# Shaping an antibody Fv against a STAS domain

The target is a STAS domain-containing protein. Its binding site combines strands, whose backbone can offer hydrogen bonds, with a partly nonpolar helix face and loops bearing charged side chains. All structures and binding outcomes described here are computed, not measured.

Target sequence: MAARKAAEATLKLSPVLDLNEASALHGKLMTLRGAPLSVDASEVERIGALCAQVLMAGAKSWEEDGKPFGFARVSDAFDKTMKLIGVDIDHLLPKEMQK

Starting Fv: VH: EVQLVESGGGLVQPGGSLRLSCAASGFTIDTKDMNWVRQAPGKGLEWVGEIDVFLYIITTHYAESVKGRFTISRDDSKNSLYLQMNSLKTEDTAVYYCARLPTEITLSPDPADYIDPWGQGTTVTVSS VL: DIVMTQTPLSLSVTPGQPASISCKSSQSLLAPYGITMLNWVLQKPGQSPQRLIYEASNRDSGVPDRFSGSGSGTDFTLKISRVEAEDVGVYYCMQLYDYPTFGQGTKLEIK

Predicted complex (target, then binder):
Amino acid sequence: MAARKAAEATLKLSPVLDLNEASALHGKLMTLRGAPLSVDASEVERIGALCAQVLMAGAKSWEEDGKPFGFARVSDAFDKTMKLIGVDIDHLLPKEMQK
Amino acid sequence: EVQLVESGGGLVQPGGSLRLSCAASGFTIDTKDMNWVRQAPGKGLEWVGEIDVFLYIITTHYAESVKGRFTISRDDSKNSLYLQMNSLKTEDTAVYYCARLPTEITLSPDPADYIDPWGQGTTVTVSS
Amino acid sequence: DIVMTQTPLSLSVTPGQPASISCKSSQSLLAPYGITMLNWVLQKPGQSPQRLIYEASNRDSGVPDRFSGSGSGTDFTLKISRVEAEDVGVYYCMQLYDYPTFGQGTKLEIK
């Protein structure tokens, strides 16, 4: 019997996600793969292009697995950077944040 | 600076109702699982119920002892959690805590990321 | 509901001596992604509960290293290598694998 709470995971992102954090982020996503995932980006102050690509590759992997993936909350800095680099995350946001 | 403050406890007769409040500061509750936990005099901790958030879905869950009588809600604009208690019984007499009880996973084990706030508690007495 | 069973329910310990508290769950607390969802909580006299150990074996910030948690699956242990006066209170194991449930509590007193 699968437990309701432990069947789902929440990953809280670090405030700084530059080049140095990309490998750790990828590794953590691989560990969590197979479970529905909510990503909390509310405390992100800076995210680099490589970490953004790691997240979007992760989202695609979850989609291929047929498992939910989304952002519970994003910081202004996160949202601004994703828009600046042309990464569309609108379909992964809560409805009230989607445009 | 994370803080939870409960209020609304008091003396009530069996069959009566009370509404408890929990004001949160230092974090926003709209993306967090929030819990009510109680402790009868001289007894251990007993989970009462939870309001859960996963992605866009909000659900509530209750211990069998209170199901159908208690309702958890929240008001995101006031950053507050509520417990509506109806049809109160003497065995509901307890100190009621609100608590976050986090299960979030982090990229690294940073102690600052593991905040487990409990409020100070509010006392509910159900007596004739 | 997942039932959590603690033993003993009461401990009286001479300062400087070790203490050990057992917690057993009615089912495995291991999440599919490899995390054991078992916490230890201490309630000191007159205070609200506070977390000591999370994920079975990780000490919370500010918790002395004389506290250690161990175990897996359904059997868990909290050990205090040298009990001090400030350690008095009631210790609870708590699972977060499903909706939270607590052990009965273990009251630690100084002899």
């Amino acid at each position: 019997m699968a437990a309701r709470k432990a069947a789902e995971a929440t990953l809280k992102l670090s405030p700084v996600l530059d080049l140095n954090e990309a490998s750790a982020l990828h590794g953590k996503l691989m560990t969590l793969r197979g479970a529905p995932l909510s990503v909390d980006a509310s405390e992100v102050e800076r995210i680099g292009a490589l970490c953004a690509q790691v997240l979007m590759a992760g989202a695609k992997s979850w989609e291929e697995d047929g498992k939910p993936f989304g952002f519970a909350r994003v910081s202004d800095a996160f949202d601004k950077t994703m828009k600046l680099i042309g990464v569309d995350i609108d379909h992964l946001l809560p409805k009230e944040m989607q445009k | 600076e994370v803080q939870l403050v409960e209020s609304g406890g008091g003396l009530v007769q069996p069959g009566g109702s009370l509404r408890l409040s929990c004001a949160a500061s230092g974090f926003t509750i709209d993306t967090k699982d929030m819990n009510w936990v109680r402790q009868a005099p001289g007894k251990g901790l007993e989970w009462v119920g939870e309001i859960d958030v996963f992605l866009y879905i909000i659900t509530t869950h209750y211990a069998e002892s209170v199901k159908g009588r208690f309702t958890i809600s929240r008001d995101d604009s006031k950053n507050s959690l509520y417990l509506q208690m109806n049809s109160l019984k003497t065995e509901d007499t307890a100190v009621y805590y609100c608590a976050r009880l986090p299960t979030e996973i982090t990229l690294s084990p940073d102690p600052a990321d593991y905040i487990d706030p409990w409020g100070q508690g509010t006392t509910v007495t159900v007596s004739s | 509901d997942i039932v959590m069973t603690q033993t003993p329910l009461s401990l009286s310990v001479t300062p400087g001596q070790p203490a050990s508290i057992s917690c057993k769950s009615s089912q495995s607390l291991l999440a599919p992604y490899g995390i054991t969802m078992l916490n230890w909580v201490l309630q000191k006299p007159g205070q609200s509960p506070q977390r000591l150990i999370y994920e079975a074996s990780n000490r919370d910030s500010g918790v002395p290293d004389r506290f250690s948690g161990s175990g897996s699956g359904t059997d868990f242990t909290l050990k205090i290598s040298r009990v001090e006066a400030e350690d008095v209170g009631v210790y609870y194991c708590m699972q977060l694998y499903d909706y939270p449930t607590f052990g009965q509590g273990t009251k630690l007193e100084i002899k």

Binder residues carry the label VH or VL, and unlabelled residues belong to the target. Numbering is sequential along each chain and follows no antibody scheme. Each round is compared with the parent, the best design so far.

## Round 1: VH D52K and VL Y99F

With VH D52K and VL Y99F, predicted binding is improved, and both are carried forward. In CDR-H2, an aspartate that only grazes K5 becomes a lysine that forms a salt bridge with E8. In CDR-L3, the tyrosine's hydrogen bond to R4 and packing against R4 and K5 disappear, though VL L96 and VL P100 now meet K5. The new charge pair is a plausible cause, but neither replacement is tested alone here.

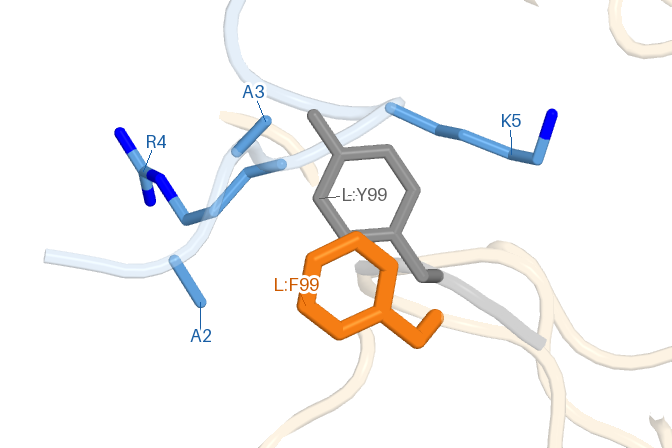
VL Y99F beside A2, A3, R4 and K5, with the old side chain gray, the new one orange and target residues blue. The close-ups each come from a single predicted structure, whose polar contacts are dashed; the text goes by what most predictions agree on, which may be fewer bonds.

## Round 2: VH I105D

VH I105D, in CDR-H3, ranks worse. Its backbone hydrogen bonds move from T10 and K12 to E8 and T10, and its side chain leaves K28 for L32. Holding a carboxylate against leucine probably costs hydration without supplying a charged partner.

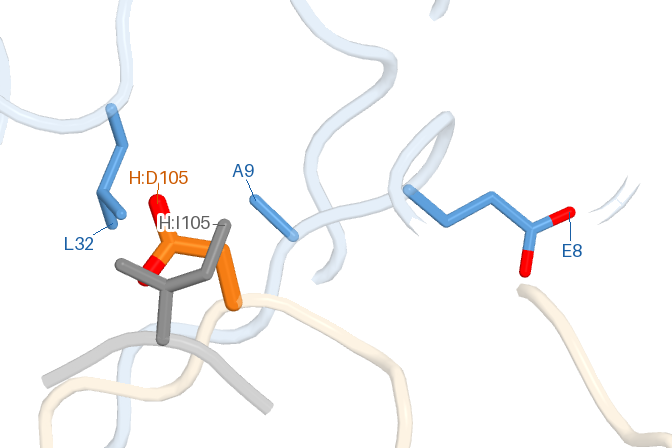
VH I105D with E8, A9 and L32, the old binder overlaid on the new pose.

## Round 3: VH K52A and VH L107Y

The modelled interaction gets weaker with VH K52A and VH L107Y. Alanine gives up the E8 salt bridge. In a shifted pose, the CDR-H3 tyrosine retains K28, loses L25 and makes backbone hydrogen bonds with T10 and K12. The lost charge pair may matter, but the tyrosine's bulk could also contribute.

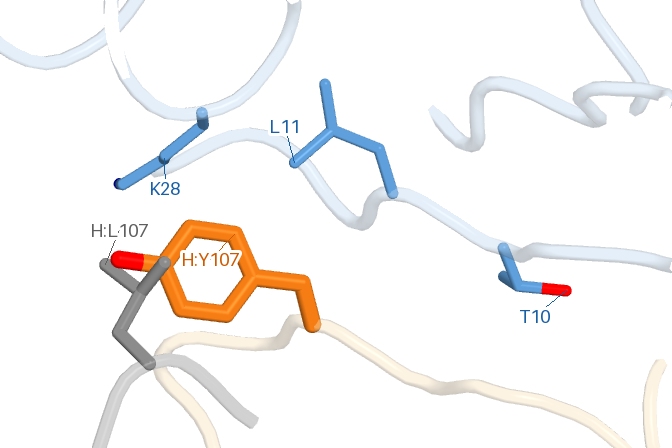
VH L107Y with T10, L11 and K28, the old binder overlaid on the new pose.

## Round 4: VH D30F and VL Y33K

VH D30F with VL Y33K ranks about the same, so the parent stays. The CDR-H1 salt bridge to R73 becomes a packing contact. In CDR-L1, tyrosine's hydrogen bonds to the A6 and E8 backbone give way to lysine's bonds to the T31 and R33 backbone. The pose moves, and gains seem to offset losses.

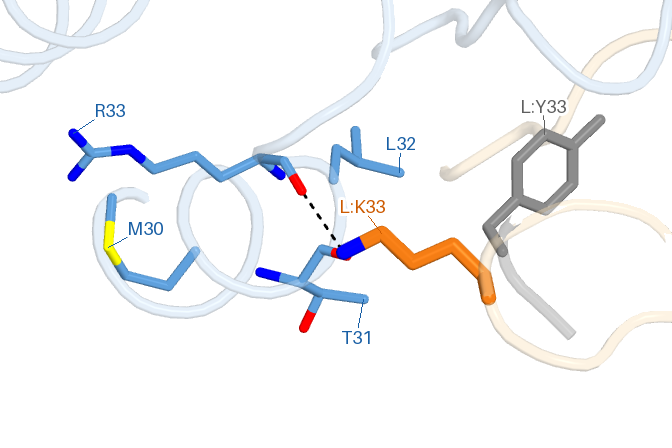
VL Y33K with T31, L32 and R33, the old binder overlaid on the new pose.

## Round 5: VH K32Y

The VH K32Y variant is expected to be a much weaker binder. The CDR-H1 lysine pairs with D40, whereas the uncharged tyrosine merely brushes K12. Salt bridges from VH D30 to R73 and from VH D33 to K5 also vanish, suggesting a disturbance across the loop with little in return.

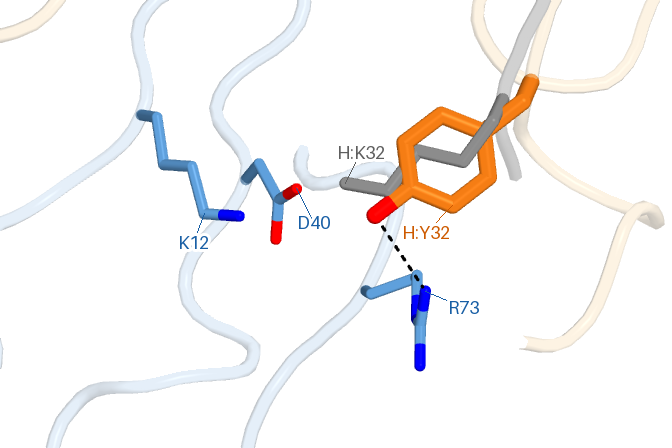
VH K32Y with K12, D40 and R73.

## Round 6: VH T106V

VH T106V leaves predicted binding essentially unchanged and is not kept. The CDR-H3 threonine only skims L11, K12 and K28, and valine only skims T10, so the hydroxyl appears dispensable. As the pose shifts, flanking residues gain backbone bonds to E8 and T10, while VH K32 and VH E50 lose their salt bridges.

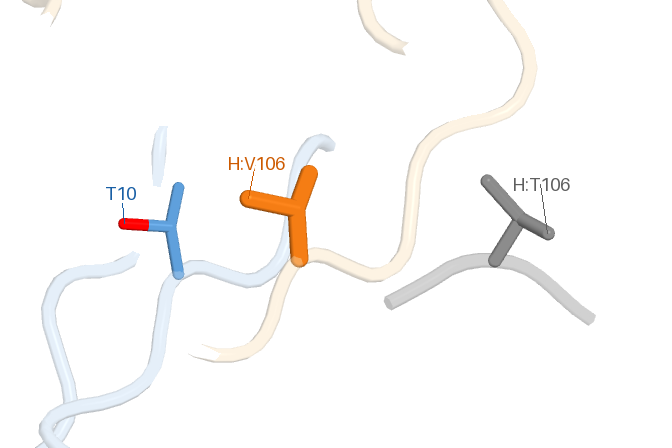
VH T106V beside T10, the old binder overlaid on the new pose.

## Round 7: VH Y56N and VH L107I

The modelled interaction gets stronger with VH Y56N and VH L107I, making this the new parent. The CDR-H2 asparagine keeps tyrosine's contact with P94 and adds a hydrogen bond to the A72 backbone. Where leucine rests on L25 and K28, isoleucine nestles among L11, K28, T31 and L32 and pairs its backbone with T10 and K12.

Beta-branched residues favor extended backbones, which may suit this strand-like pairing, although the credit cannot be divided between the replacements. The shifted pose sacrifices the salt bridges of VH K32 and VH D33, so these appear replaceable.

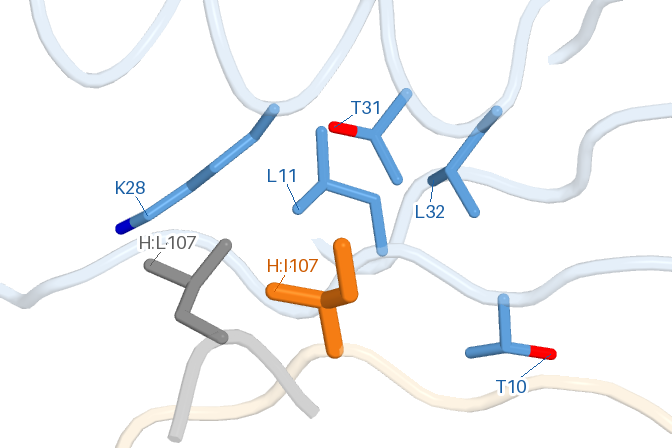
VH L107I with T10, L11, K28, T31 and L32, the old binder overlaid on the new pose.

## Round 8: VL Y97F

VL Y97F ranks level with the parent, which is retained. This CDR-L3 tyrosine has no lasting contact in the current pose, and phenylalanine scarcely reaches R4, so removing the hydroxyl seems to cost nothing.

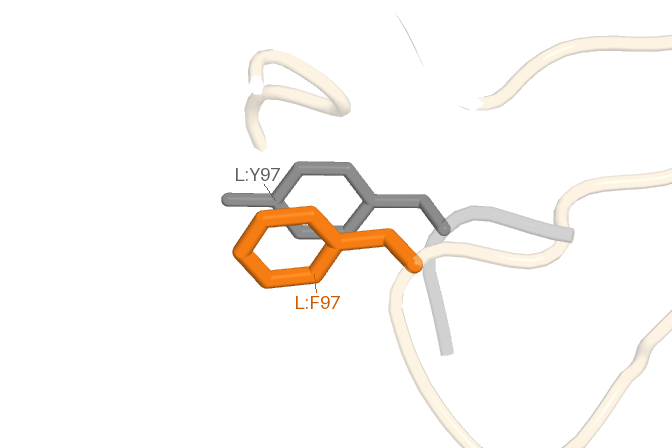
VL Y97F, with no target residue near enough to draw.

## Round 9: VH F54V and VL Y33I

Predicted binding is greatly reduced by VH F54V with VL Y33I. The CDR-H2 phenylalanine spans E8, P36, L37 and S38, but valine reaches only E8, and VH N56 loses its bond to A72. The VL replacement trades A7 for L32, G34 and A35. Loss of the broad ring is the likelier cause, though it is not isolated.

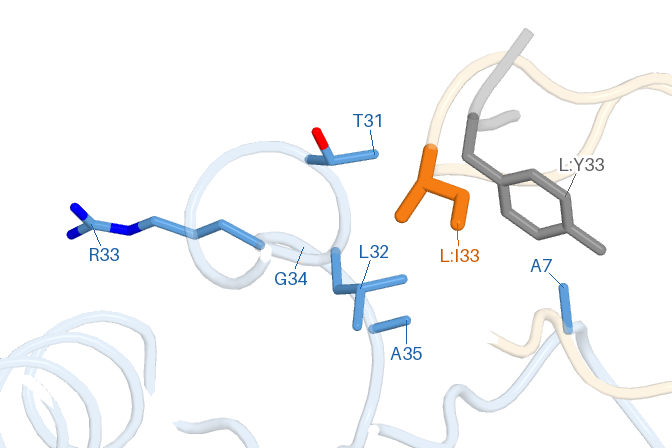
VL Y33I with A7, L32, G34 and A35.

## Round 10: VL F99Y

The reversal VL F99Y makes no real difference to predicted binding, and phenylalanine stays. Either ring lies against R4. This hints that VH D52K drives the gain in round 1, although the pose has since changed.

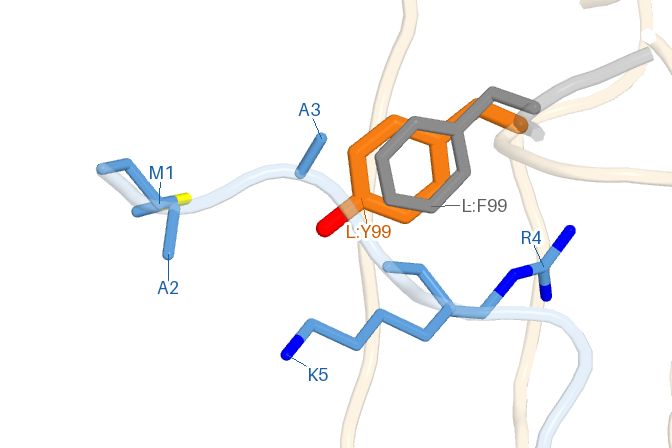
VL F99Y beside target residues M1 to K5.

## Round 11: VH L101I and VL Y33A

Together, VH L101I and VL Y33A rank about the same, leaving the parent in place. Neither leucine nor isoleucine at this CDR-H3 position holds a target contact. Alanine gives up tyrosine's packing against A7 and only grazes T31 and A35, while VL P32 gains contact with A6, perhaps in compensation.

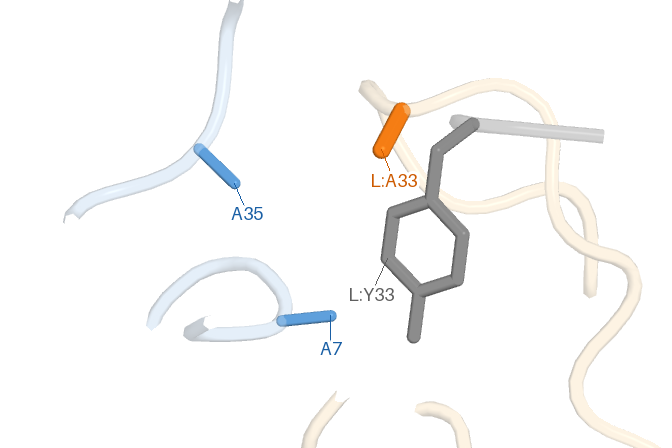
VL Y33A with A7 and A35.

## Round 12: VH S108W

VH S108W ranks far worse. The small CDR-H3 serine sits against K12, whereas tryptophan reaches over to A24, L25 and K28. The added packing does not explain the decline, though the bulky ring may strain the neighboring backbone pairing.

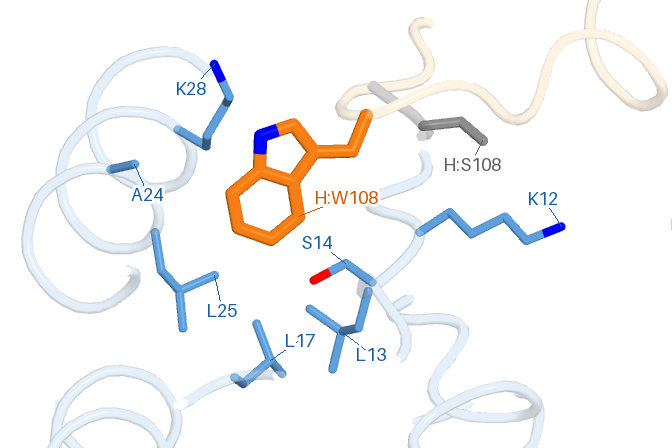
VH S108W with K12, A24, L25 and K28.

## Round 13: VH L55I and VH T103V

A weaker binder is expected from VH L55I with VH T103V. The CDR-H2 isoleucine keeps S38 and G70 and adds F69, while the CDR-H3 valine brushes K5 where threonine has no stable contact. The pose shifts, restoring salt bridges to D40 and K5 but breaking the bonds from VH N56 to A72 and from VH I105 to E8. That exchange appears unfavorable.

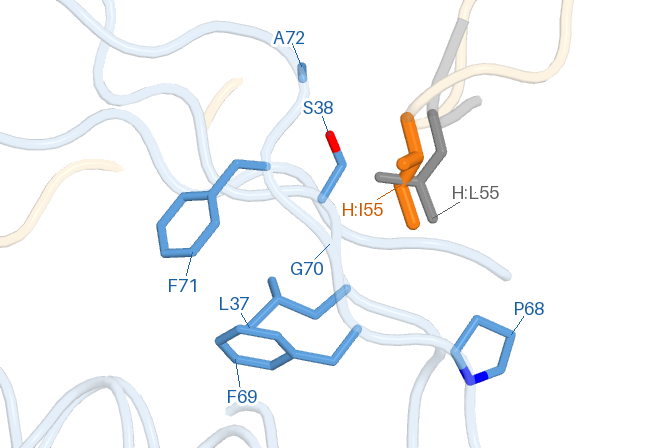
VH L55I with S38, F69, G70 and A72.

## Round 14: VH F54I and VH T106Y

With VH F54I and VH T106Y, the modelled interaction gets much weaker. Isoleucine, like valine earlier, keeps E8 but loses P36, L37 and S38. Tyrosine makes fuller contact with T10 than threonine does, while VH I107 loses K28. Both designs lacking the VH F54 ring fall sharply, which suggests it matters, although each carries another replacement.

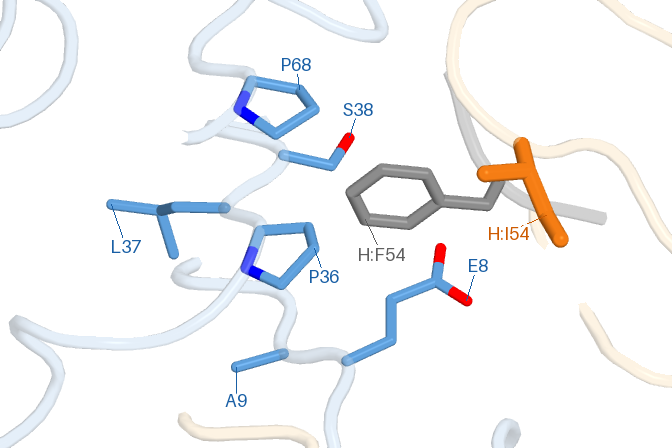
VH F54I with E8, P36, L37 and S38.

## Round 15: VH E50Q and VH T103W

VH E50Q with VH T103W sharply reduces predicted binding. Neither glutamate nor glutamine at this CDR-H2 position engages the target, but the tryptophan makes a new contact with K5. As in round 13, the pose shifts, recovering salt bridges while losing hydrogen bonds to A72 and E8. Replacing VH T103 is common to both rounds and may drive the shift.

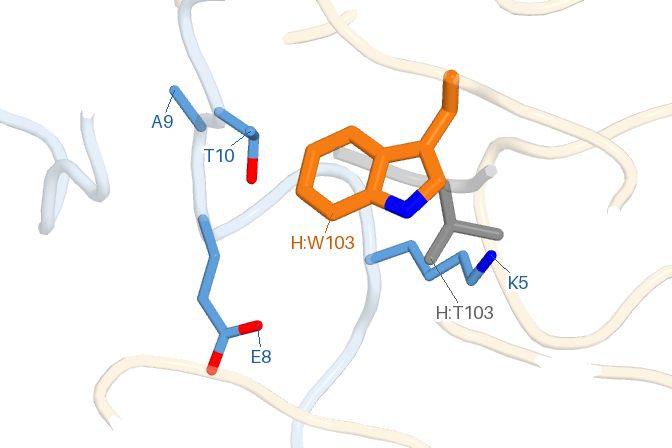
VH T103W with K5, E8, A9 and T10, the old binder overlaid on the new pose.

## Round 16: VL Y33A

On its own, VL Y33A ranks better and enters the parent. Tyrosine's contact with A7 goes, and alanine lies at the fringe of T31, L32 and R33. The benefit is probably indirect: VH F54 gains P68, and VH E104 no longer sits near the like-charged E8. Comparison with round 11 suggests that VH L101I cancels this gain.

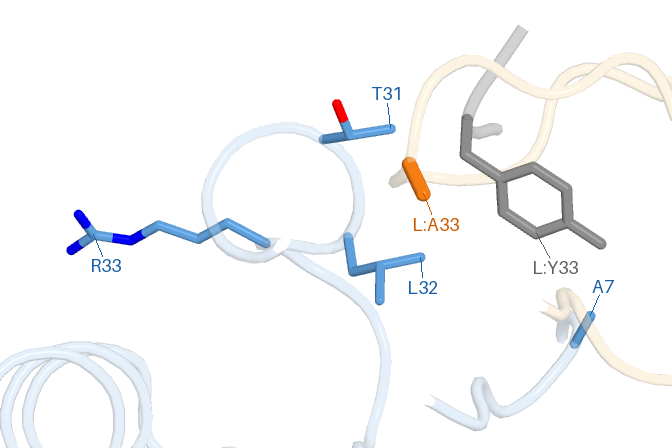
VL Y33A with A7, T31, L32 and R33.

## Round 17: VH N56G and VH I107L

Predicted binding is reduced with VH N56G and VH I107L, and the parent stands. Glycine loses the hydrogen bond and packing at A72 and hardly reaches P94. Leucine preserves the backbone pairing with T10 and K12 but loses L11 and T31, and VH F54 parts from P68. Either replacement could be responsible.

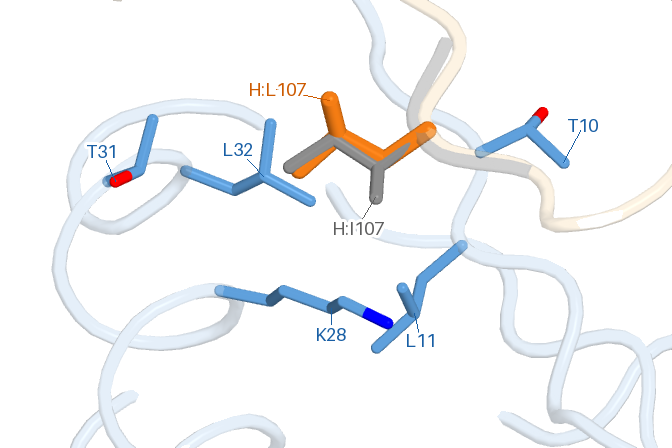
VH I107L with T10, L11, K28, T31 and L32.

## The resulting design

The best design comes from round 16 and ranks far better than the start, with a confidently predicted interface. It carries VH D52K, VH Y56N, VH L107I, VL Y33A and VL Y99F.

Final Fv: VH: EVQLVESGGGLVQPGGSLRLSCAASGFTIDTKDMNWVRQAPGKGLEWVGEIKVFLNIITTHYAESVKGRFTISRDDSKNSLYLQMNSLKTEDTAVYYCARLPTEITISPDPADYIDPWGQGTTVTVSS VL: DIVMTQTPLSLSVTPGQPASISCKSSQSLLAPAGITMLNWVLQKPGQSPQRLIYEASNRDSGVPDRFSGSGSGTDFTLKISRVEAEDVGVYYCMQLYDFPTFGQGTKLEIK

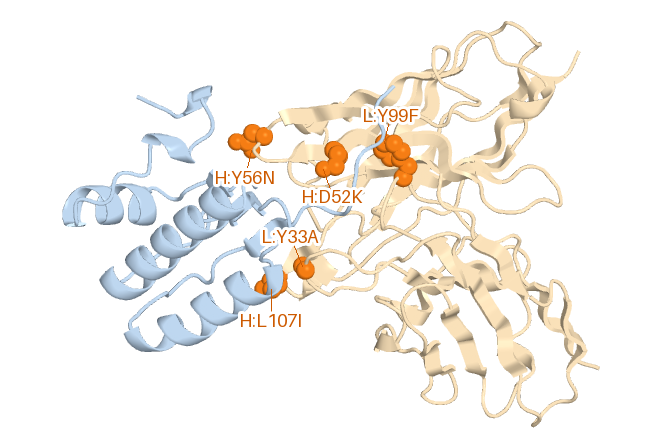
The final complex, with the target pale blue, the binder pale orange and side chains that differ from the start as orange spheres.

## What this target wants

The predictions favor an interface carried mainly by VH. CDR-H3 pairs its backbone with E8, T10 and K12 through nonpolar, beta-branched VH I105 and VH I107, the latter also fitting between strand and helix. A small side chain at VH S108 lies against K12, which forms a salt bridge with VH D110.

In CDR-H2, the favored pattern is a positive charge at VH K52 facing E8, an aromatic ring at VH F54 across P36 to S38, an aliphatic VH L55 against G70, and an amide at VH N56 bonding to the A72 backbone. These preferences rest on paired replacements, so each is tentative. VL contributes lightly, with alanine preferred to tyrosine at VL position 33 and either tested ring accepted at VL position 99.

The predictions disfavor aspartate at VH position 105, tryptophan at VH position 108 and tyrosine at VH position 32. Less certainly, they warn against shrinking VH F54, replacing VH T103, or recovering salt bridges at the expense of hydrogen bonds to the target's backbone.